Client: The surface to cover is the active-site face of a thiol-disulfide isomerase of the thioredoxin family, from Solemya velum gill symbiont. It is built around the Cys-Gly-Pro-Cys motif typical of the family, together with the loops beside it. The binder is a small helical protein of 87 residues.
The target sequence: MVLAALLLSPVAAAEPIEFEMEDIDGKQHKLSSYRGKWVLLNYWATWCGPCRQEMPDLDELHETNEDVVVLGINLEDASSRKLKMFREQYSISFPLLKSSADADGINGPIQKLPTSYLLSPDGEIAGYQVGTITREAIESYIDKQAK
The starting binder: SLEEIIKEFIERYKSVPPEEKKEVIRQFFEEVSKLSNEDEVELIERFLKKVDEIGDKEFLRYLFKEGGNHSSVNVRVMRLFEKYLNQ

Predicted structure:
């Protein structure tokens, strides 16, 4: 079984996704400013082991693939200081956003972690994955969407 | 049943030496993760009520750590743990 191959599930997108969230550095991120790029929304928590396990791969994706932006959405009611310490400990380069305490996702409540949504350059949900995901799986999925 | 899963875990946890307790906890979360999301939450809530009656916060913290390190992490379950740890 090739665990990394095509882990994302397709979704029928109704309209472009829009939100504005503050990252742990206080910078505002408006999702429409990322149009033209694929956006991976990764829901995570500091106490989530599999979330931590996948972060190096997501960081590499963000750093090396100029067509993809990774945004990590933290579901905890944790302080920015705690999250900044976490970022330093795990050498994360992609933006870390704070979600509301209600753990609401862009397509309903988040039940399992990690959970990722992949948005197309037009801002529509192109796929999602419950569980860990790899750089290879994301890039393969994107390549298949172009065909 | 949910009660039998809890009872079996408690009995096994008590019967093994300290160096084997971590594996017993891992197996518990593995078994629990195979339940539906709703049954998992119900089982853990019943379990935490029993553990809370004992008052062992260190055991709760250890369970929280092991639950969060499992390959299938249920958000509602982890929030239940946090509720009991912070009360």
């Amino acid at each position: 079984m090739v665990l990394a191959a095509l882990l994302l599930s397709p979704v029928a997108a109704a309209e472009p996704i829009e939100f504005e969230m503050e990252d742990i550095d206080g910078k505002q991120h408006k999702l429409s400013s990322y149009r033209g790029k694929w956006v991976l929304l990764n829901y995570w928590a500091t106490w989530c082991g599999p979330c931590r396990q996948e972060m190096p791969d997501l960081d590499e994706l963000h750093e090396t693939n100029e067509d993809v932006v990774v945004l990590g959405i933290n579901l905890e009611d944790a302080s920015s200081r705690k999250l900044k310490m976490f970022r330093e400990q795990y050498s994360i380069s992609f933006p870390l956003l704070k979600s509301s305490a209600d753990a609401d996702g862009i397509n309903g409540p988040i039940q399992k972690l990690p959970t990722s949504y992949l948005l197309s350059p037009d801002g529509e949900i192109a796929g999602y994955q419950v569980g860990t995901i790899t750089r290879e799986a994301i890039e393969s999925y994107i390549d298949k969407q172009a065909k | 049943s949910l009660e039998e899963i809890i009872k079996e875990f408690i009995e096994r946890y008590k019967s093994v030496p300290p160096e084997e307790k971590k594996e017993v906890i891992r197996q518990f979360f593995e078994e629990v993760s195979k339940l539906s999301n709703e049954d998992e939450v119900e089982l853990i809530e019943r379990f935490l009520k029993k553990v809370d009656e004992i008052g062992d916060k260190e055991f709760l913290r250890y369970l929280f750590k092991e639950g969060g390190n499992h390959s299938s992490v249920n958000v509602r379950v982890m929030r239940l743990f946090e509720k009991y740890l912070n009360q």
How does the binder sit on that surface?

Consultant: Everything here is computed rather than measured, structures and outcomes alike: each effect comes from how a structure prediction model scores the interface. In the starting model, three stretches of the binder meet the target. On helix 4, Phe64 rests against the target's Trp47, Gly68 pairs backbone to backbone with Gly49, and Asn69 hydrogen-bonds to Arg52. In the loop that follows, Ser72 hydrogen-bonds to Lys112, Val73 lies on Trp47 and Pro50, and Asn74 leans on Lys112. On helix 5, Val75 covers Gln111, Lys112 and Leu113, Met78 touches Trp47, and Arg79 hydrogen-bonds to the backbone of Leu75 and Ala101. Helix 3 adds Asn37, hydrogen-bonded to Gln111.

Client: The first trial is in the loop. Would S72F be considered an affinity-maturing change?

Consultant: No, it is predicted to erode affinity, and by a large margin. Ser72 is a small polar residue that hydrogen-bonds to the target's Lys112. Phe cannot make that bond with its side chain, and the model finds no position for it that can be trusted. The lost polar contact may be part of the cost. The starting design remains the running best.

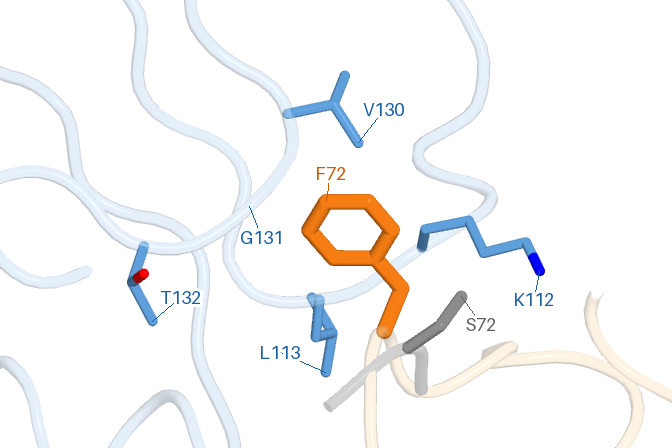
S72F in close-up, with the old side chain gray, the new one orange, and the target's Lys112, Leu113, Val130 and Gly131 blue. In every panel, a dashed line is a polar contact in that particular model; some don't hold up in repeat predictions, and the text doesn't count them.

Client: Briefly: F64L/S72F and binding?

Consultant: Impairs it, the model predicts, and heavily. Phe64 starts on helix 4 against the target's Trp47, and Ser72 starts with its hydrogen bond to Lys112. Neither Leu64 nor Phe72 gets a reliable placement. S72F alone already fares very badly, so this trial cannot say what F64L adds. The running best is unchanged.

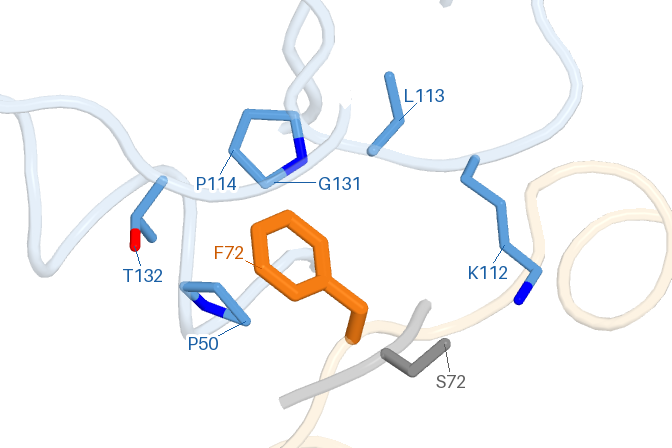
S72F from the double edit, laid onto the earlier design's pose, near the target's Lys112, Leu113, Val130 and Gly131.

Client: Moving to helix 3, does E40N help or hurt?

Consultant: It is predicted to hurt, badly. Glu40 only grazes the target's Lys112 in the starting model, yet Asn in its place leaves no pose to rely on. Asn is neutral, so a likely reason is the loss of a negative charge near a positive lysine. The edit is dropped.

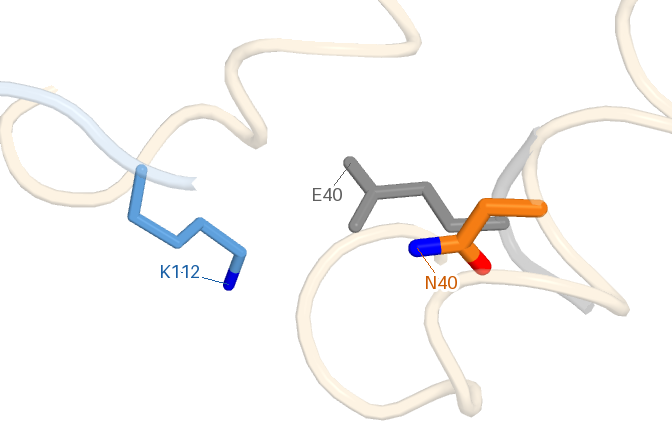
E40N, laid onto the earlier design's pose, beside the target's Lys112.

Client: Would F64L/V73P be considered an affinity-maturing change?

Consultant: No, it is predicted to erode affinity, by a clear margin. Leu64 has no lasting contact with the target, whereas Phe64 sits on Trp47. Pro73 keeps what Val73 has: Trp47, Pro50 and the backbone pairing with Leu113. Elsewhere, Arg79 gains a salt bridge with Asp102, while Ser72 loses its bond to Lys112. The contacts point towards Leu64 as the weak spot, but the trial does not separate the two edits. The starting design still leads.

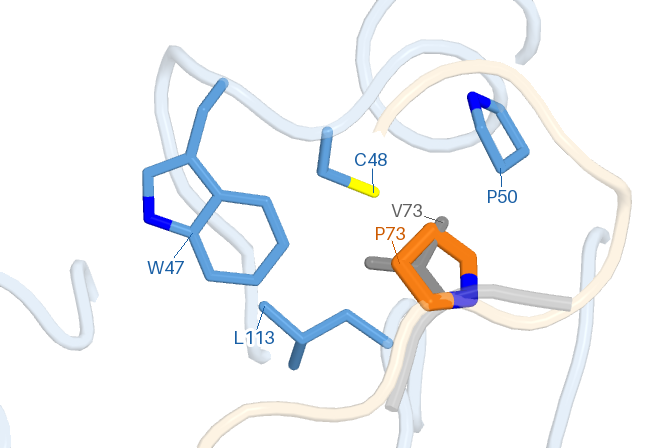
V73P in the loop, near the target's Trp47, Cys48, Pro50 and Leu113.

Client: Briefly: N69S/N74D and binding?

Consultant: Impairs it, by a large predicted margin. Asn69 gives up its hydrogen bond to the target's Arg52, and the shorter Ser69 merely brushes Pro50. Asp74 comes off Lys112 and only skims Gln111, which is not what its negative charge would suggest. The loop shifts too: Val73 leaves Trp47 and Pro50, Ser71 moves onto Pro50, and Ser72 now bonds to Lys112 through its backbone. The shorter side chain at 69 may contribute, but blame cannot be divided. Neither edit is kept.

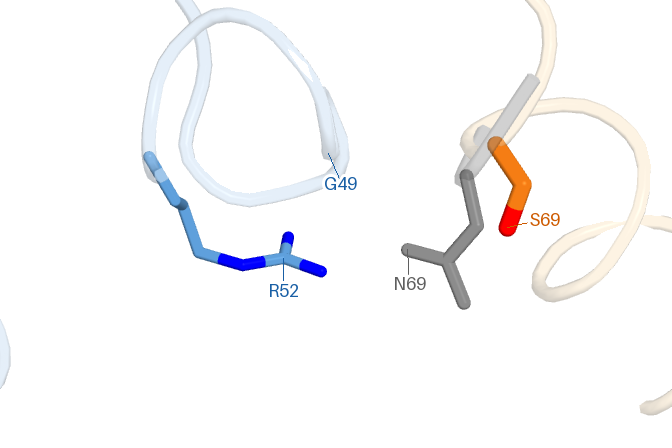
N69S at the end of helix 4, near the target's Gly49 and Arg52.

Client: Does E40H/S71N help or hurt?

Consultant: Hurts, and severely, according to the prediction. Glu40 and Ser71 both start with only light contact, to Lys112 and Pro50 respectively. Neither His40 nor Asn71 can be placed with any assurance. As with Asn40, His40 lacks the negative charge that could favor Lys112, though the share owed to S71N is unknown. The running best stays put.

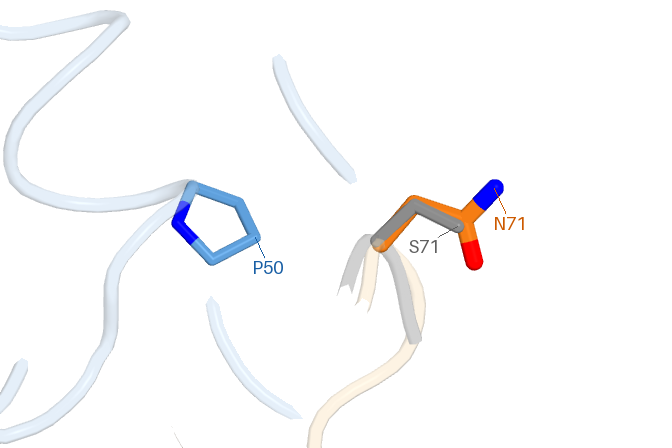
S71N in the loop, near the target's Pro50.

Client: Would F64L, this time by itself, be considered an affinity-maturing change?

Consultant: No, it is predicted to erode affinity, clearly though not drastically. With no other edit present, this loss belongs to F64L. Phe64 lies against the target's Trp47; Leu64 has no stable partner, and Asn74 also loses Lys112. Leu is smaller and not aromatic, which probably makes it a poorer match for a tryptophan. Phe64 stays.

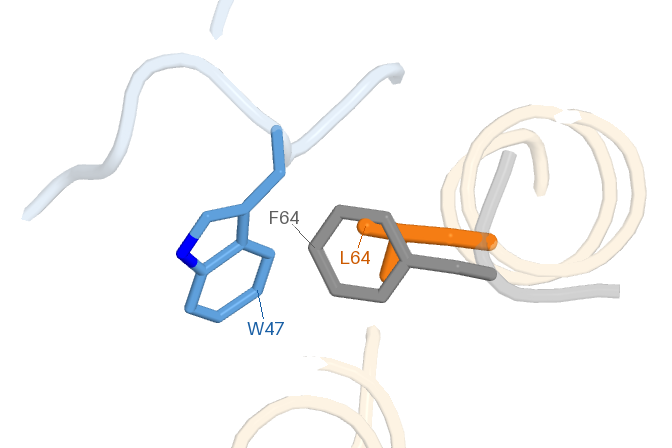
F64L on helix 4, facing the target's Trp47.

Client: Briefly: S72F/V73P and binding?

Consultant: Improves it, by a clear predicted margin. Phe72 now lies on the target's Val130 and Gly131, in place of Ser72's bond to Lys112. Pro73 keeps Val73's contacts with Trp47, Pro50 and Leu113. There are costs: Asn37's hydrogen bond to Gln111, Val75's contact with Lys112 and Arg79's bond to the Leu75 backbone all go. Since S72F fails alone, Phe72 seems to need its new neighbor, perhaps because proline stiffens the loop. V73P alone is untested. Both edits carry forward, and this is the new running best.

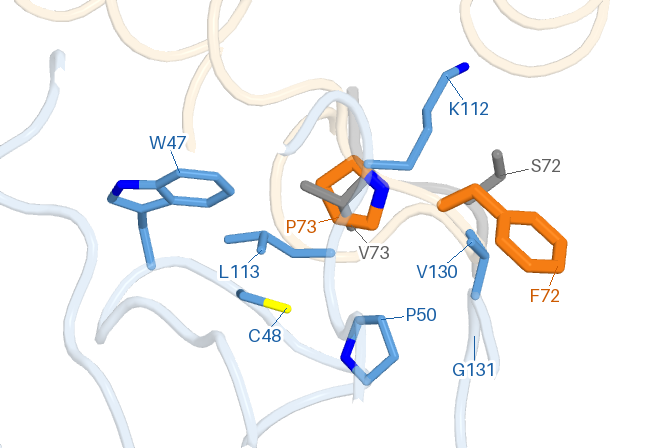
S72F and V73P side by side, near the target's Trp47, Pro50, Leu113, Val130 and Gly131.

Client: On that new design, does V75N/E82Q help or hurt?

Consultant: It is predicted to hurt, by a large margin. Val75, at the start of helix 5, covers the target's Ile110, Gln111 and Leu113 and pairs with Gln111 through the backbone. Glu82 sits near Glu76, a like charge that Gln would remove. Neither new side chain has a dependable position. Swapping a greasy residue for a polar one at 75 is a plausible cause, but the edits arrive together. Both are dropped.

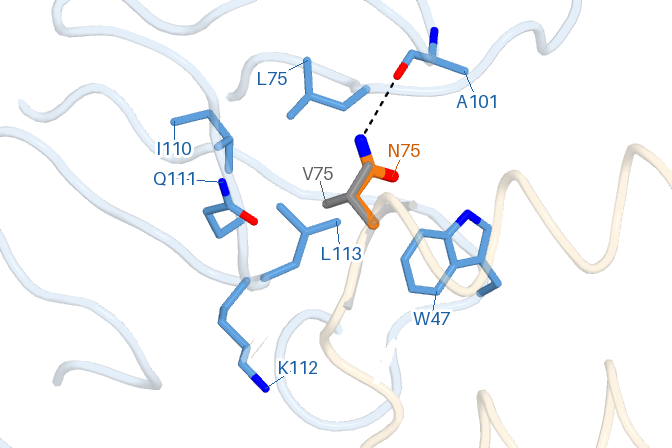
V75N on helix 5, near the target's Ile110, Gln111, Lys112 and Leu113.

Client: Would N37H/V75N be considered an affinity-maturing change?

Consultant: No, it is predicted to erode affinity, again by a large margin. His37 still rests on the target's Gln111, as Asn37 does. Asn75 keeps the backbone pairing with Gln111 and adds a hydrogen bond to the backbone of Ile110, but the hydrophobic cover over Ile110, Gln111 and Leu113 is gone. The new bond apparently does not repay that loss, though N37H may also play a part. The running best holds.

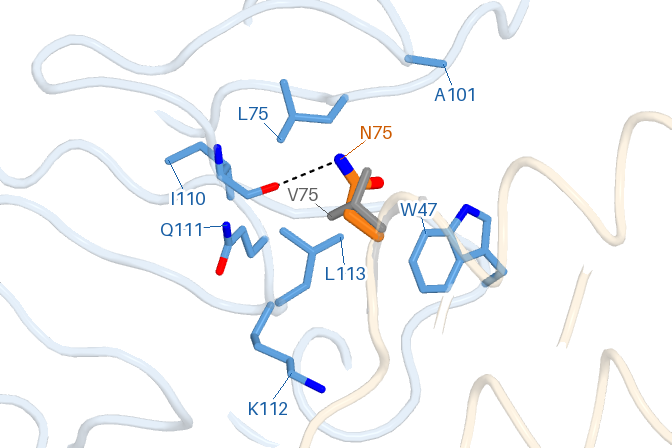
V75N as modelled alongside N37H, near the target's Ile110, Gln111 and Leu113.

Client: Briefly: N37H/F64Q and binding?

Consultant: Impairs it, the model predicts, by a clear margin. His37 again keeps to the target's Gln111. Gln64 has only a faint touch on Trp47, where Phe64 rests firmly. Pro73 gains Cys48 and Met78 gains Leu75 and Glu76, while Asn74 loses Lys112. A polar, non-aromatic chain is probably a poor partner for Trp47, but N37H is never isolated. Neither edit is adopted.

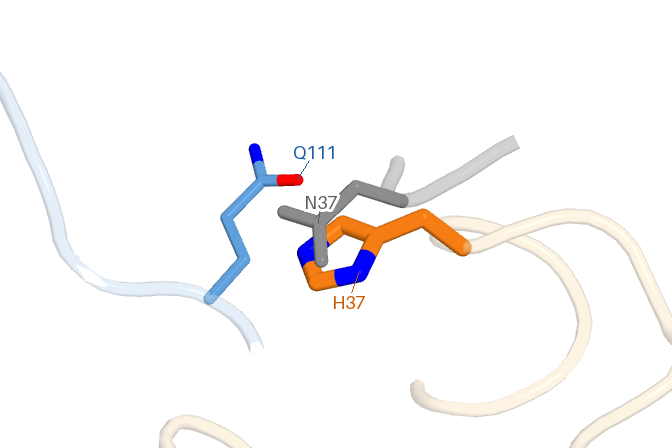
N37H on helix 3, beside the target's Gln111.

Client: Does N74Q/M78L help or hurt?

Consultant: Hurts, with a large predicted loss. Gln74 stays on the target's Lys112, just as Asn74 does. Leu78 retains only slight contact with Ala45, Trp47 and Leu113, while Met78 sits squarely on Trp47. Further off, Asn37 leaves Gln111, Glu40 loses its salt bridge with Lys112, and Arg79 trades Ala101 for a bond to the Leu75 backbone. The contacts cast more doubt on M78L than on N74Q, without settling it. The running best is unchanged.

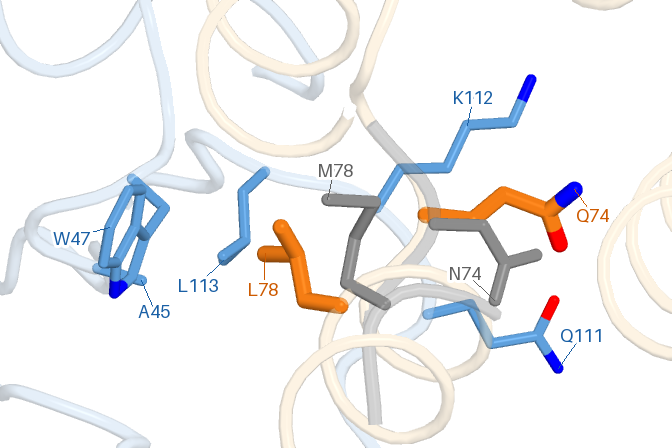
N74Q and M78L, near the target's Ala45, Trp47, Gln111, Lys112 and Leu113.

Client: Would E40D/P73Y be considered an affinity-maturing change?

Consultant: No, it is predicted to erode affinity, and strongly. In the running best, Glu40 forms a salt bridge with the target's Lys112, and Pro73 lies on Trp47 and Pro50. Neither Asp40 nor Tyr73 settles into a believable pose. Asp keeps the charge but is shorter, and Tyr gives up proline's rigidity; either could matter. Both are dropped.

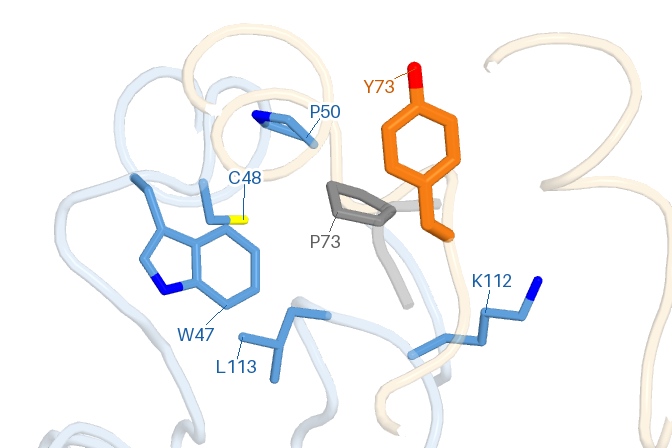
P73Y, laid onto the earlier design's pose, near the target's Trp47, Cys48, Pro50 and Leu113.

Client: Briefly: E45S and binding?

Consultant: Improves it, by a clear predicted margin. The contacts offer no explanation: position 45 is on helix 3, and neither Glu45 nor Ser45 has a lasting contact with the target. The edit does remove a negative charge, but nothing here shows that this is the reason. E45S joins S72F/V73P in the new running best.

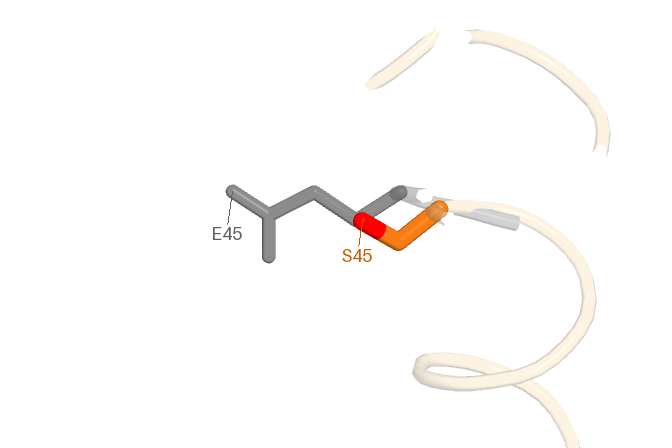
E45S on helix 3, with no target residue close enough to be drawn.

Client: F64L comes round again, now on this updated design. Does it help or hurt?

Consultant: It is predicted to hurt, and by more than it does on the starting design. Phe64 still rests on the target's Trp47, and Leu64 now has no trustworthy placement at all. The same inference holds: a smaller, non-aromatic chain suits Trp47 less well. Phe64 stays.

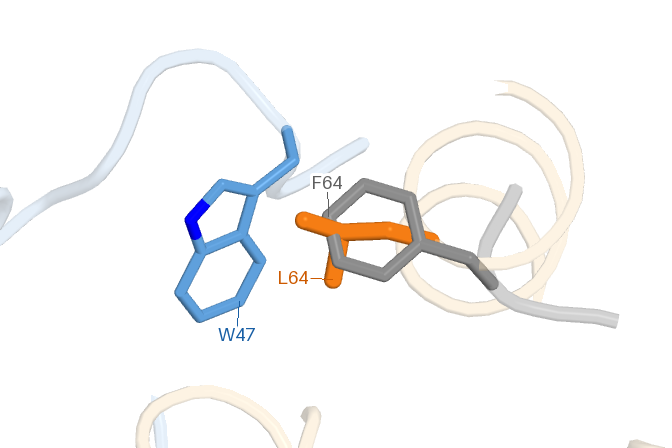
F64L on the updated design, facing the target's Trp47.

Client: Would L43A/F64L be considered an affinity-maturing change?

Consultant: No, it is predicted to erode affinity, by a large margin. Leu43, on helix 3, has no steady contact with the target, while Phe64 has Trp47. Neither replacement is placed reliably. F64L alone does comparable harm on this same design, so the effect of L43A stays hidden. Neither edit is kept.

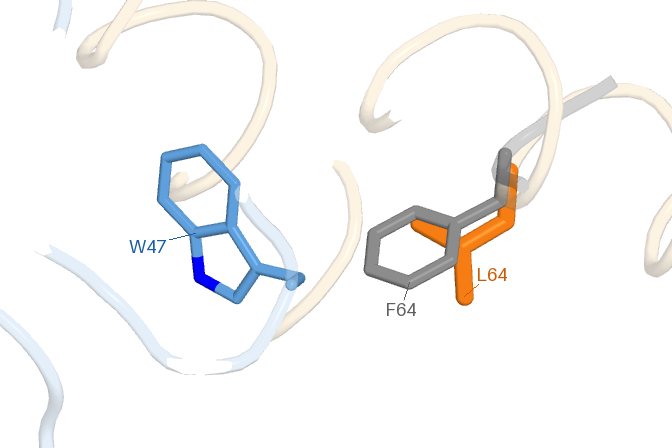
F64L as modelled alongside L43A, near the target's Trp47.

Client: Which design stands at the end?

Consultant: The running best that carries S72F, V73P and E45S. It is predicted to bind far better than the starting design, and its modelled interface is confident, though whether it really binds is unknown.
The final binder: SLEEIIKEFIERYKSVPPEEKKEVIRQFFEEVSKLSNEDEVELISRFLKKVDEIGDKEFLRYLFKEGGNHSFPNVRVMRLFEKYLNQ

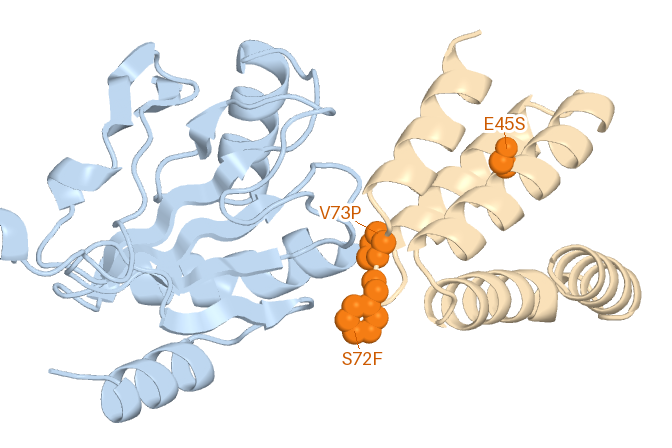
The whole final complex, with the target pale blue, the binder pale orange, and the side chains that differ from the start shown as orange spheres.

Client: So what does this target want from a binder?

Consultant: The predictions favor an aromatic side chain at 64, against the target's Trp47. Leu there loses whenever it is tried, twice as the only edit, and Gln loses too, in company with N37H. They favor Phe72 and Pro73 as a pair, reaching Val130 and Gly131 on one side and Trp47 and Pro50 on the other. Phe72 beside Val73 fares badly, and Pro73 without Phe72 is tried only alongside F64L.

At 75 they favor a hydrophobic residue over Ile110, Gln111 and Leu113; Asn fails there twice, each time with a partner edit. At 40, facing Lys112, they favor Glu, long and negatively charged. Asn fails there alone, and His and Asp fail in combinations.

Other lessons are softer. Asn69 on Arg52, Asn74 on Lys112 and Met78 on Trp47 look worth keeping, but their replacements are tested only in pairs. Position 45 shows that a residue away from the interface can still shift the prediction, for reasons the contacts do not reveal.

What to avoid, then, is shrinking or polarizing the patch over Trp47, putting a polar side chain at 75, losing the negative charge opposite Lys112, and judging a loop residue without its neighbor.